A nanobody against a VRR-NUC domain-containing protein

The surface covered by this nanobody, on a VRR-NUC domain-containing protein from Candidatus Colwellbacteria, ran from a pair of strands across to the end of a helix and the loop beyond it. All structures and binding effects described here were computed, not measured.

Target: MNVQDTRSPVGYMDEKFFAHPLEKRMAVMLDRKGIGYRYRVPVHVIRDGEERETEIDFILFSPIYVRGYGLVKYIEMKNKMSKSARQQQVLLKDNGYVTLIVTAKLMEVFEKNGFLERRKVPTPVAD

Starting nanobody: QVQLVESGGGLVQPGRSLRLSCAASGYILWDYAVAWYRQAPGKQRELVASILSSGRTGYADSVKGRFTISRDNGKNTVYLQMNSLKPEDTAVYYCNVGVRDYWGQGTQVTVSS

A model of the two together, with the target as the first chain:
């Protein structure tokens, strides 16, 4: 084991608790690329005529172009695609949060083949 | 800048109808959840009606069957049709874009005999 590893496991981002290993892998990739984000962000949604709170795993400070997926600001991590994951995605989209779901398989693709697309500089969130 | 402008409030007798409008400048309402809230003096603001980006609507139990939310995408405007008004509906009504947390200034609805 890396007993003599002098690097902090979360050096730049201080002490971070990641509830799931897949979420930690995404955070490492974002950190290495200098992409700012908030983690496990509570958001307000309307569901069936009622206010509810839910969470989004990652909200980027600014949208980025993700290889194969276009402009992305909201990211959800799941081990596998499921009915509940799709239902959550629909709920979030109905409230203006268009999420990219990153499964374990897609995370491997990003790690091996690249995450960012070279098309252009991300546009500002607000005009 | 982004602004939400409510209009259509007024003083009406019980049983009458009013139609509220919420017009937005600076962004597209149909990409977001848009809701009407109301707040009576001394009470907490409550969600009355909502229309989601899909077009799906929702209503508080107290207004179901009497109020109808709708939108006109060409005019970037959301409406609240309020029928069979009761004194209990007296409040300031606010238009809200939930995702962006933008509020209008409100429009007063007073239902009094």
């Amino acid at each position: 084991m890396n007993v003599q590893d002098t690097r902090s496991p979360v050096g730049y981002m201080d002490e971070k608790f990641f509830a799931h290993p897949l979420e930690k892998r995404m955070a490492v990739m974002l950190d290495r690329k200098g992409i700012g984000y908030r983690y496990r962000v509570p958001v307000h949604v309307i569901r069936d005529g009622e206010e509810r709170e839910t969470e989004i795993d990652f909200i980027l400070f600014s949208p980025i172009y993700v290889r194969g997926y276009g402009l992305v600001k909201y990211i959800e991590m799941k081990n596998k695609m499921s009915k509940s994951a799709r239902q959550q995605q629909v709920l979030l989209k109905d409230n203006g949060y268009v999420t990219l779901i990153v499964t374990a398989k897609l995370m491997e693709v990003f790690e091996k083949n690249g995450f960012l697309e070279r098309r252009k500089v991300p546009t500002p969130v607000a005009d | 800048q982004v602004q939400l402008v409510e209009s259509g409030g007024g003083l009406v007798q019980p049983g009458r109808s009013l139609r509220l409008s919420c017009a937005a400048s600076g962004y597209i309402l149909w990409d977001y959840a848009v809701a009407w809230y109301r707040q009576a003096p001394g009470k907490q603001r409550e969600l009355v009606a909502s229309i989601l980006s899909s077009g799906r609507t929702g209503y508080a139990d107290s207004v179901k069957g009497r109020f109808t939310i709708s939108r006109d995408n060409g005019k970037n405007t959301v409406y609240l049709q309020m029928n069979s008004l009761k004194p209990e509906d007296t409040a300031v009504y606010y238009c809200n874009v939930g995702v962006r947390d933008y509020w209008g200034q409100g429009t007063q609805v007073t239902v009094s005999s």

Residues are numbered sequentially along each chain, not by an antibody convention. Every mutation was made in the nanobody, starting from the running best.

Round 1. Ala35, in CDR1, only grazed the target's Ile46. Ala35 to Phe: a far worse binder by prediction, and it was dropped. No reliable pose emerged, perhaps because the ring needed more room than this position offered.

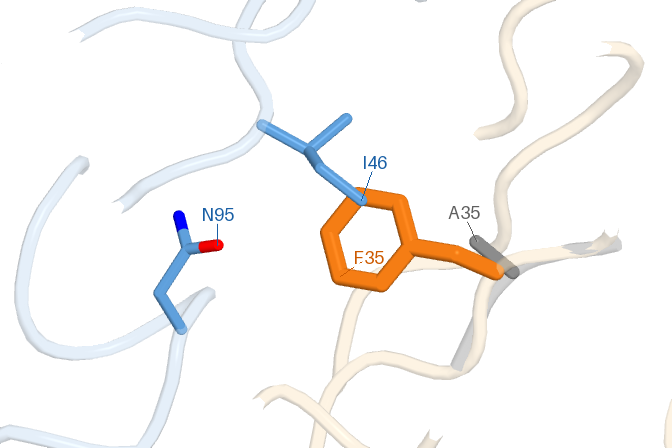
Ala35 to Phe on the earlier pose, with the old side chain gray, the new one orange and the target's Ile46 and Asn95 blue. These views use one predicted model apiece and draw its polar contacts as dashes; some don't hold up in repeat predictions, and the text doesn't count them.

Round 2. Ser54, in CDR2, hydrogen-bonded to the target's Asp94 through both backbone and side chain. With Ser54 to Leu, the predicted association seemed to deteriorate sharply, and serine stayed. The variant could not be placed confidently. Leucine probably cost a hydrogen bond while setting a greasy group beside a charge.

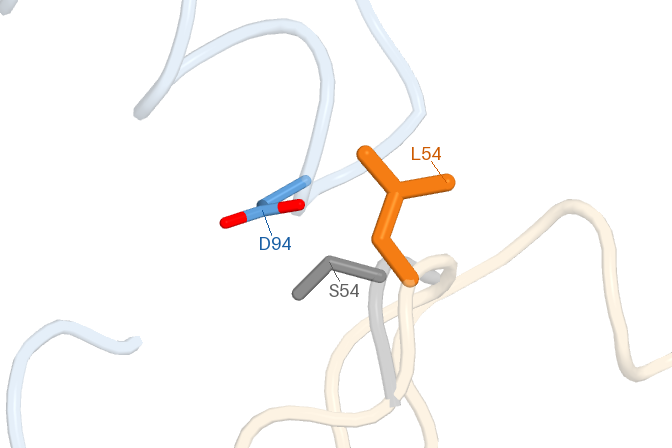
Ser54 to Leu on the earlier pose, with the target's Asp94.

Round 3. Leu52 to Ile, Ser53 to His and Val99 to Ala came together. In CDR2, Leu52 had rested on the target's Ile46 and Asp94, and Ser53 had hydrogen-bonded to the backbone of Lys93 and Asp94; Val99, in CDR3, had touched Tyr97. Introducing the trio greatly lowered predicted affinity, and it was discarded. The pose was uncertain, and no single mutation could be blamed.

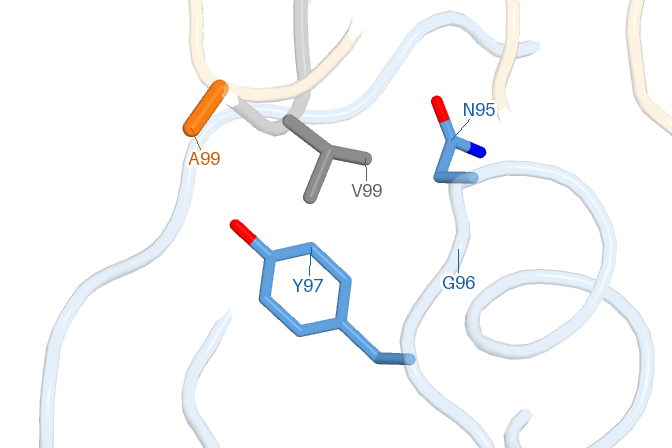
Val99 to Ala on the earlier pose, with the target's Asn95, Gly96 and Tyr97.

Round 4. Asp31, in CDR1, brushed the target's Gly96. Against the running best, Asp31 to Leu likely won on predicted binding, and it was kept. Leucine merely skimmed Lys93 and Gly96, while the binder's Ser53 lost its side-chain hydrogen bonds to the target backbone. These contacts did not explain the gain.

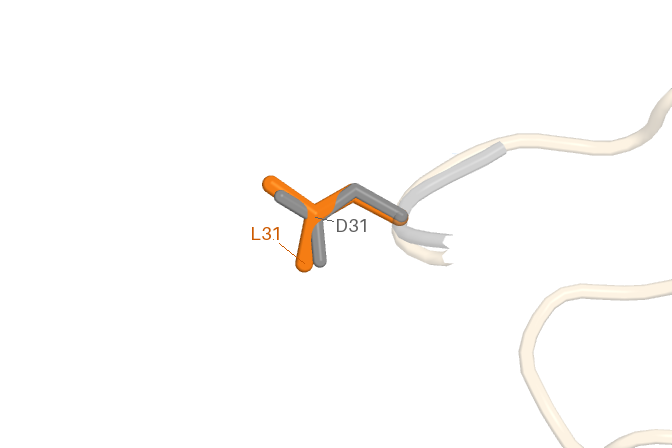
Asp31 to Leu, with no target residue close enough to draw.

Round 5. Ser50 to Thr and Gly58 to Val, in CDR2, accompanied Arg100 to Glu, in CDR3. Ser50 had lain against the target's Ile46, Gly58 had grazed Gly49, and Arg100 had lacked a steady partner. This form was predicted to grip far less tightly and was set aside. No dependable pose was found. Crowding or a new negative charge near the target's acids could have contributed.

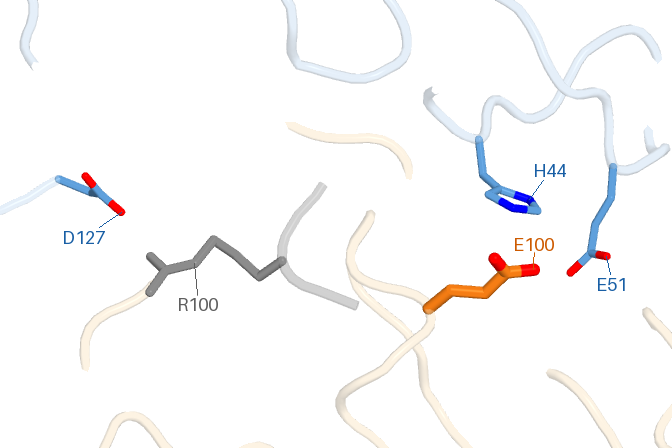
Arg100 to Glu on the earlier pose, with the target's His44, Glu51 and Asp127.

Round 6. Leu31 had lightly touched the target's Lys93 and Gly96, Val99 had brushed Asn95, and Arg100 still had no regular contact. Leu31 to Asp, Val99 to Ile and Arg100 to Lys: a much worse binder in the model, so none was kept. The pose was unreliable. Undoing round 4 may have mattered, but the other mutations obscured its share.

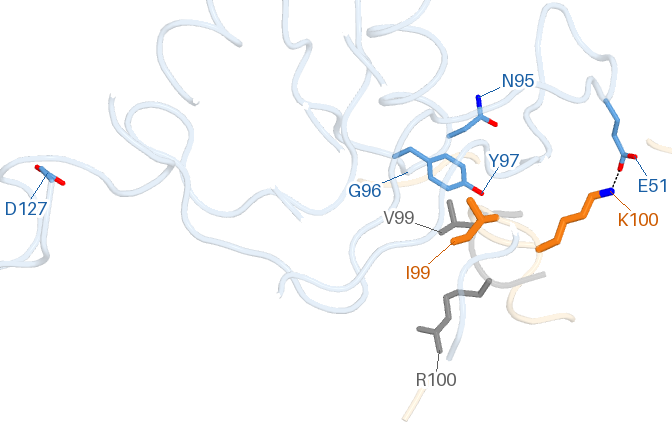
Val99 to Ile and Arg100 to Lys, with the target's Glu51, Asn95, Gly96, Tyr97 and Asp127.

Round 7. Ala33, in CDR1, sat against the target's Asn95. With Ala33 to Ser, the computed association seemed to deteriorate badly, and alanine remained. The model settled on no convincing pose. A hydroxyl in a snug spot may lose its water without finding a replacement partner.

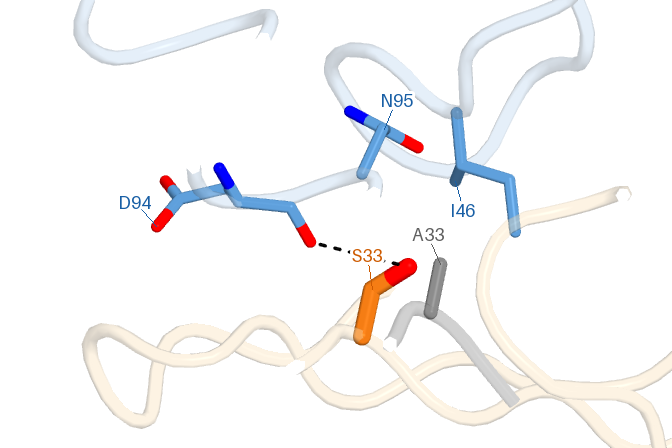
Ala33 to Ser, with the target's Ile46, Asp94 and Asn95.

Round 8. Arg56, in CDR2, had formed a salt bridge with the target's Asp94 at the start, but had no steady contact in the running best. Introducing Arg56 to Leu lowered predicted affinity steeply, and it was rejected. Leucine found no lasting partner, and the pose shifted. Positive charge near this acidic surface may have helped even without a fixed pairing.

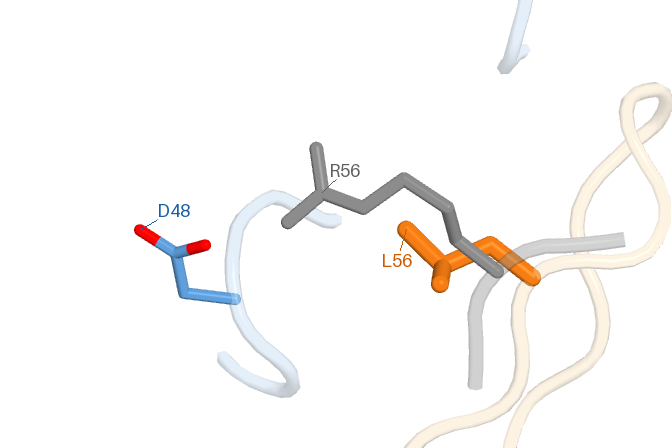
Arg56 to Leu, with the target's Asp48.

Round 9. Asp101, in CDR3, made no consistent contact with the target. Against the running best, Asp101 to Trp likely won on computed binding, and it was carried forward. The tryptophan lay against the target's Tyr97, plausibly burying aromatic surface where the aspartate had offered little.

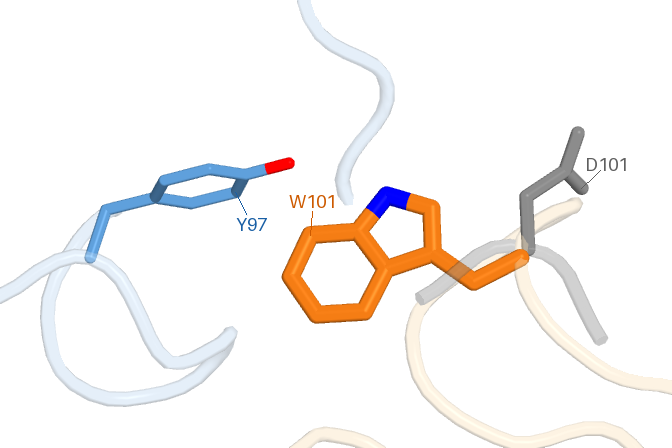
Asp101 to Trp, with the target's Tyr97.

Round 10. Val99 by now nestled against the target's His44, Val45, Ile46 and Glu51. The Val99 to Ala form was predicted to grip less tightly, so valine stayed. Alanine retained His44 and Val45 but no longer reached Ile46 or Glu51, suggesting that in this pose it left the patch underfilled.

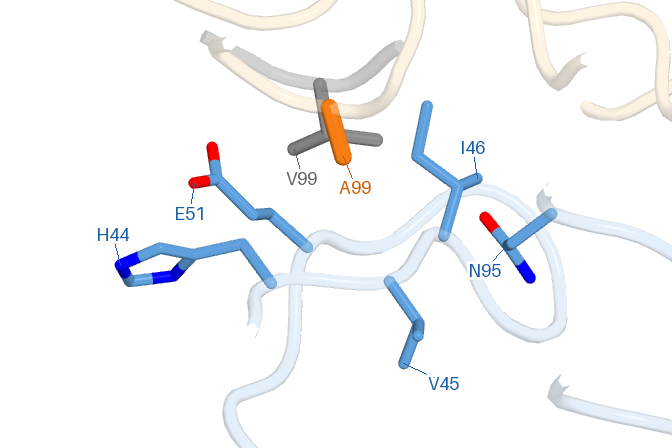
Val99 to Ala, with the target's His44, Val45, Ile46, Glu51 and Asn95.

Round 11. Ser53 leaned on the target's Asp94 and shared a backbone-to-backbone hydrogen bond with it. Ser53 to Val: a better binder by prediction, and the new running best. Valine kept those contacts and added a bond from its backbone to the Asp94 side chain, although the binder's Tyr32 left Gly96. The branched side chain may have steadied the loop in a favorable shape.

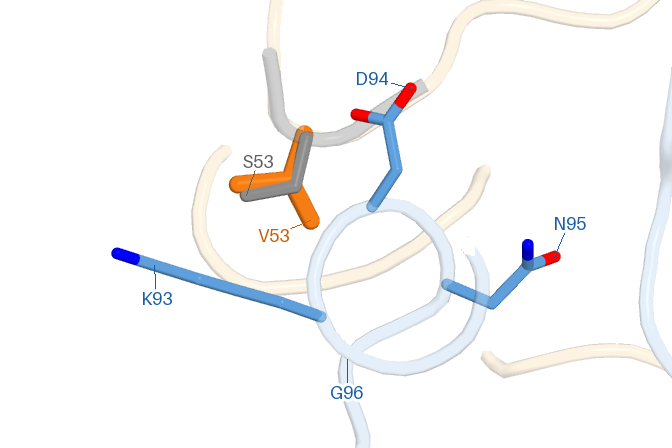
Ser53 to Val, with the target's Lys93, Asp94, Asn95 and Gly96.

Round 12. Leu52 spanned the target's Ile46 and Asp94. With Leu52 to Glu, the modelled association seemed to deteriorate severely, and leucine was retained. Glutamate formed a salt bridge with Arg47 and a hydrogen bond to the Asp48 backbone, but abandoned Ile46 and lay near the like charges of Asp48 and Asp94. The binder's Arg56 salt bridge and the new Val53 bond to Asp94 also vanished. Repulsion and lost packing probably outweighed the gains.

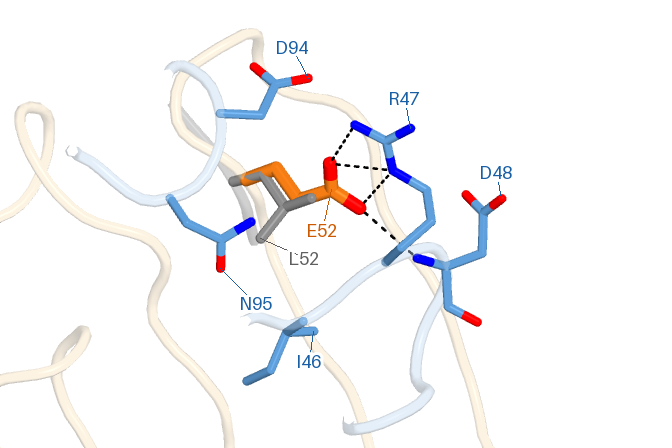
Leu52 to Glu, with the target's Ile46, Arg47, Asp48, Asp94 and Asn95.

Round 13. Val99 still covered the target's His44, Val45, Ile46 and Glu51. Introducing Val99 to Gln lowered predicted affinity, and it was not kept. Glutamine touched only His44 and Ile46. A flexible, polar side chain presumably fitted this patch less well than compact valine.

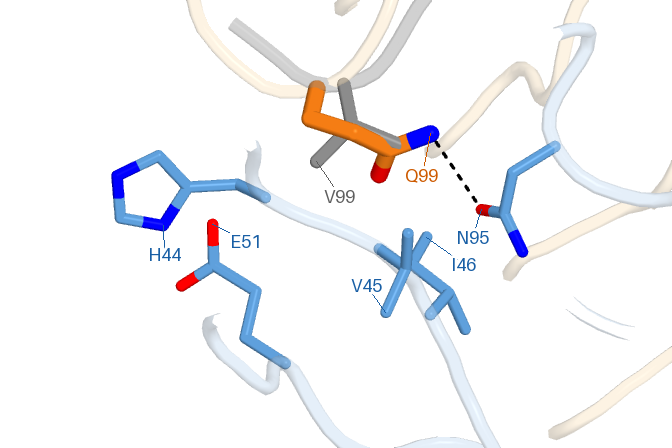
Val99 to Gln, with the target's His44, Val45, Ile46, Glu51 and Asn95.

Round 14. Ser50 rested on the target's Ile46. Against the running best, Ser50 to Trp likely lost on predicted binding, and serine stayed. Tryptophan touched Gly49 as well as Ile46, but the binder's Leu52 came off Ile46 and Val53 lost its bond to the Asp94 side chain. The large ring apparently displaced its neighbors.

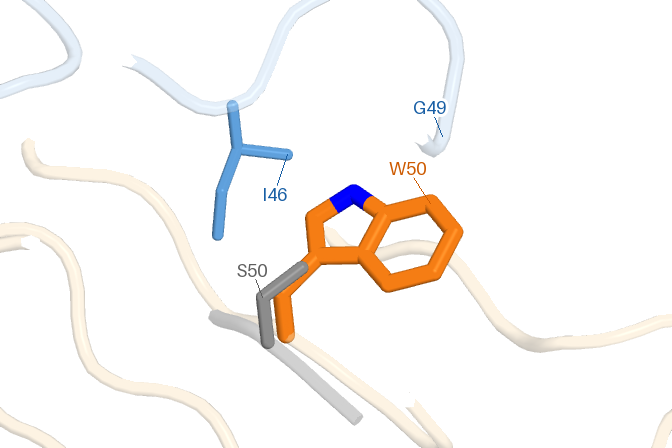
Ser50 to Trp, with the target's Ile46 and Gly49.

Round 15. Arg56 to Ser, Gly58 to Asp and Arg100 to Val were combined. Arg56 had been salt-bridged to the target's Asp94, Gly58 had skimmed Gly49, and Arg100 had by now paired with Glu51 and hydrogen-bonded to His44. This form was expected to grip far less tightly and was dropped. Asp58 bonded to the Gly49 backbone, but Ser56 and Val100 lacked partners, and the binder's Leu47 left Ile46. Losing the salt bridges was a plausible cause, though no mutation was isolated.

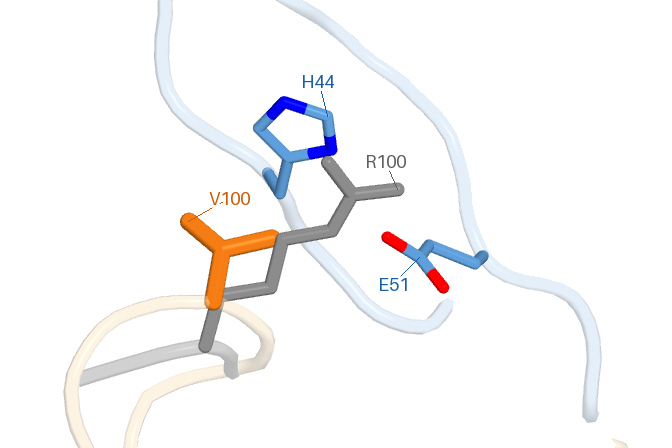
Arg100 to Val, with the target's His44 and Glu51.

Round 16. Val99 remained against the target's His44, Val45, Ile46 and Glu51. Val99 to His: a far worse binder as modelled, and it was discarded. Histidine gained a hydrogen bond to Asn95 but lost Glu51, while the binder's Arg100 lost its Glu51 salt bridge and its packing against His44. The ring probably disturbed the arrangement of CDR3.

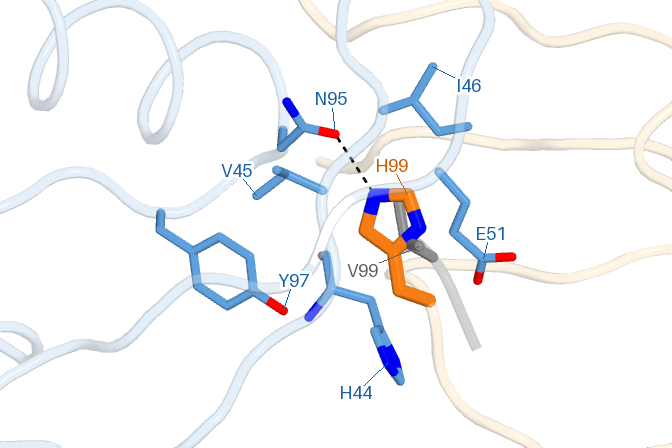
Val99 to His, with the target's His44, Val45, Ile46, Glu51, Asn95 and Tyr97.

Round 17. Ile28 to Thr, in CDR1, joined Gly98 to Ile and Val99 to Ala, in CDR3. Ile28 had no steady contact, Gly98 grazed the target's Tyr97, and Val99 occupied the patch around Val45. With these mutations, the predicted association seemed to improve, and they were kept. The pose shifted: Ile98 took over His44, Val45 and Ile46, Ala99 moved to Gly96 and Tyr97, and Thr28 made no steady contact. The binder's Trp101 met His44 and Ala33 gained a backbone hydrogen bond with Asn95, while Arg100 left His44 and Glu51. Isoleucine may have filled the space that alanine alone left empty in round 10, but the credit belonged to the set.

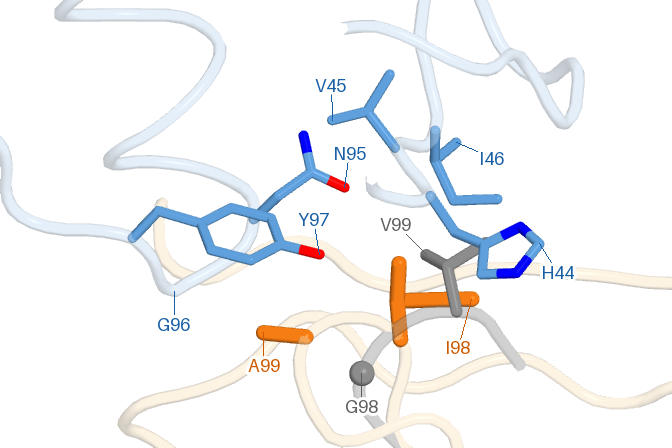
Gly98 to Ile and Val99 to Ala, with the old binder laid onto the new pose beside the target's His44, Val45, Ile46, Asn95, Gly96 and Tyr97.

The round 17 design was the overall best, with a confidently modelled interface and far better predicted binding than the start. It carried Thr28, Leu31, Val53, Ile98, Ala99 and Trp101.

Final nanobody: QVQLVESGGGLVQPGRSLRLSCAASGYTLWLYAVAWYRQAPGKQRELVASILVSGRTGYADSVKGRFTISRDNGKNTVYLQMNSLKPEDTAVYYCNVIARWYWGQGTQVTVSS

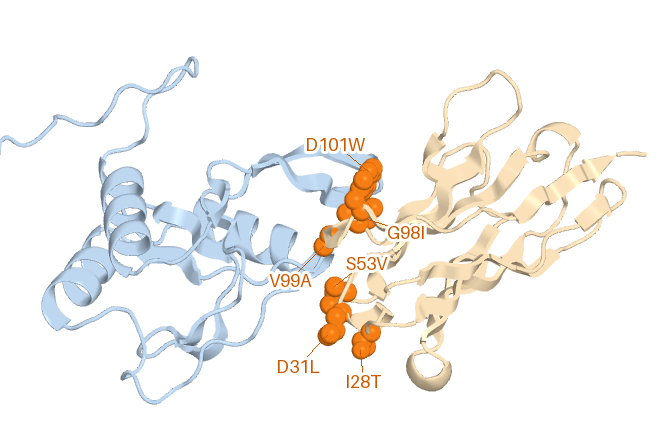
The final complex, with the target pale blue, the binder pale orange and side chains that differ from the start as orange spheres.

The predictions favored nonpolar cover for the target's His44, Val45 and Ile46. In the binder, that meant a branched aliphatic residue in CDR3 (Val99, or Ile98 beside Ala99), Leu52 and framework Leu47 against Ile46, and an aromatic Trp101 nearby. The target's Asp94 was best served by the backbone of Val53, the hydroxyl of Ser54 and the charge of Arg56. The binder's Ala33 fitted against Asn95, Tyr37 hydrogen-bonded to Glu51, and Arg100 ended up bonded to Tyr74. Leucine was preferred to aspartate at binder position 31, for unclear reasons.

The predictions disfavored large rings at binder positions 35 and 50, serine at 33, glutamate at 52, leucine at 54 or 56, and glutamine or histidine at 99. A new polar contact brought no predicted benefit when it came at the expense of packing on the target's strand or of the bonds around Asp94.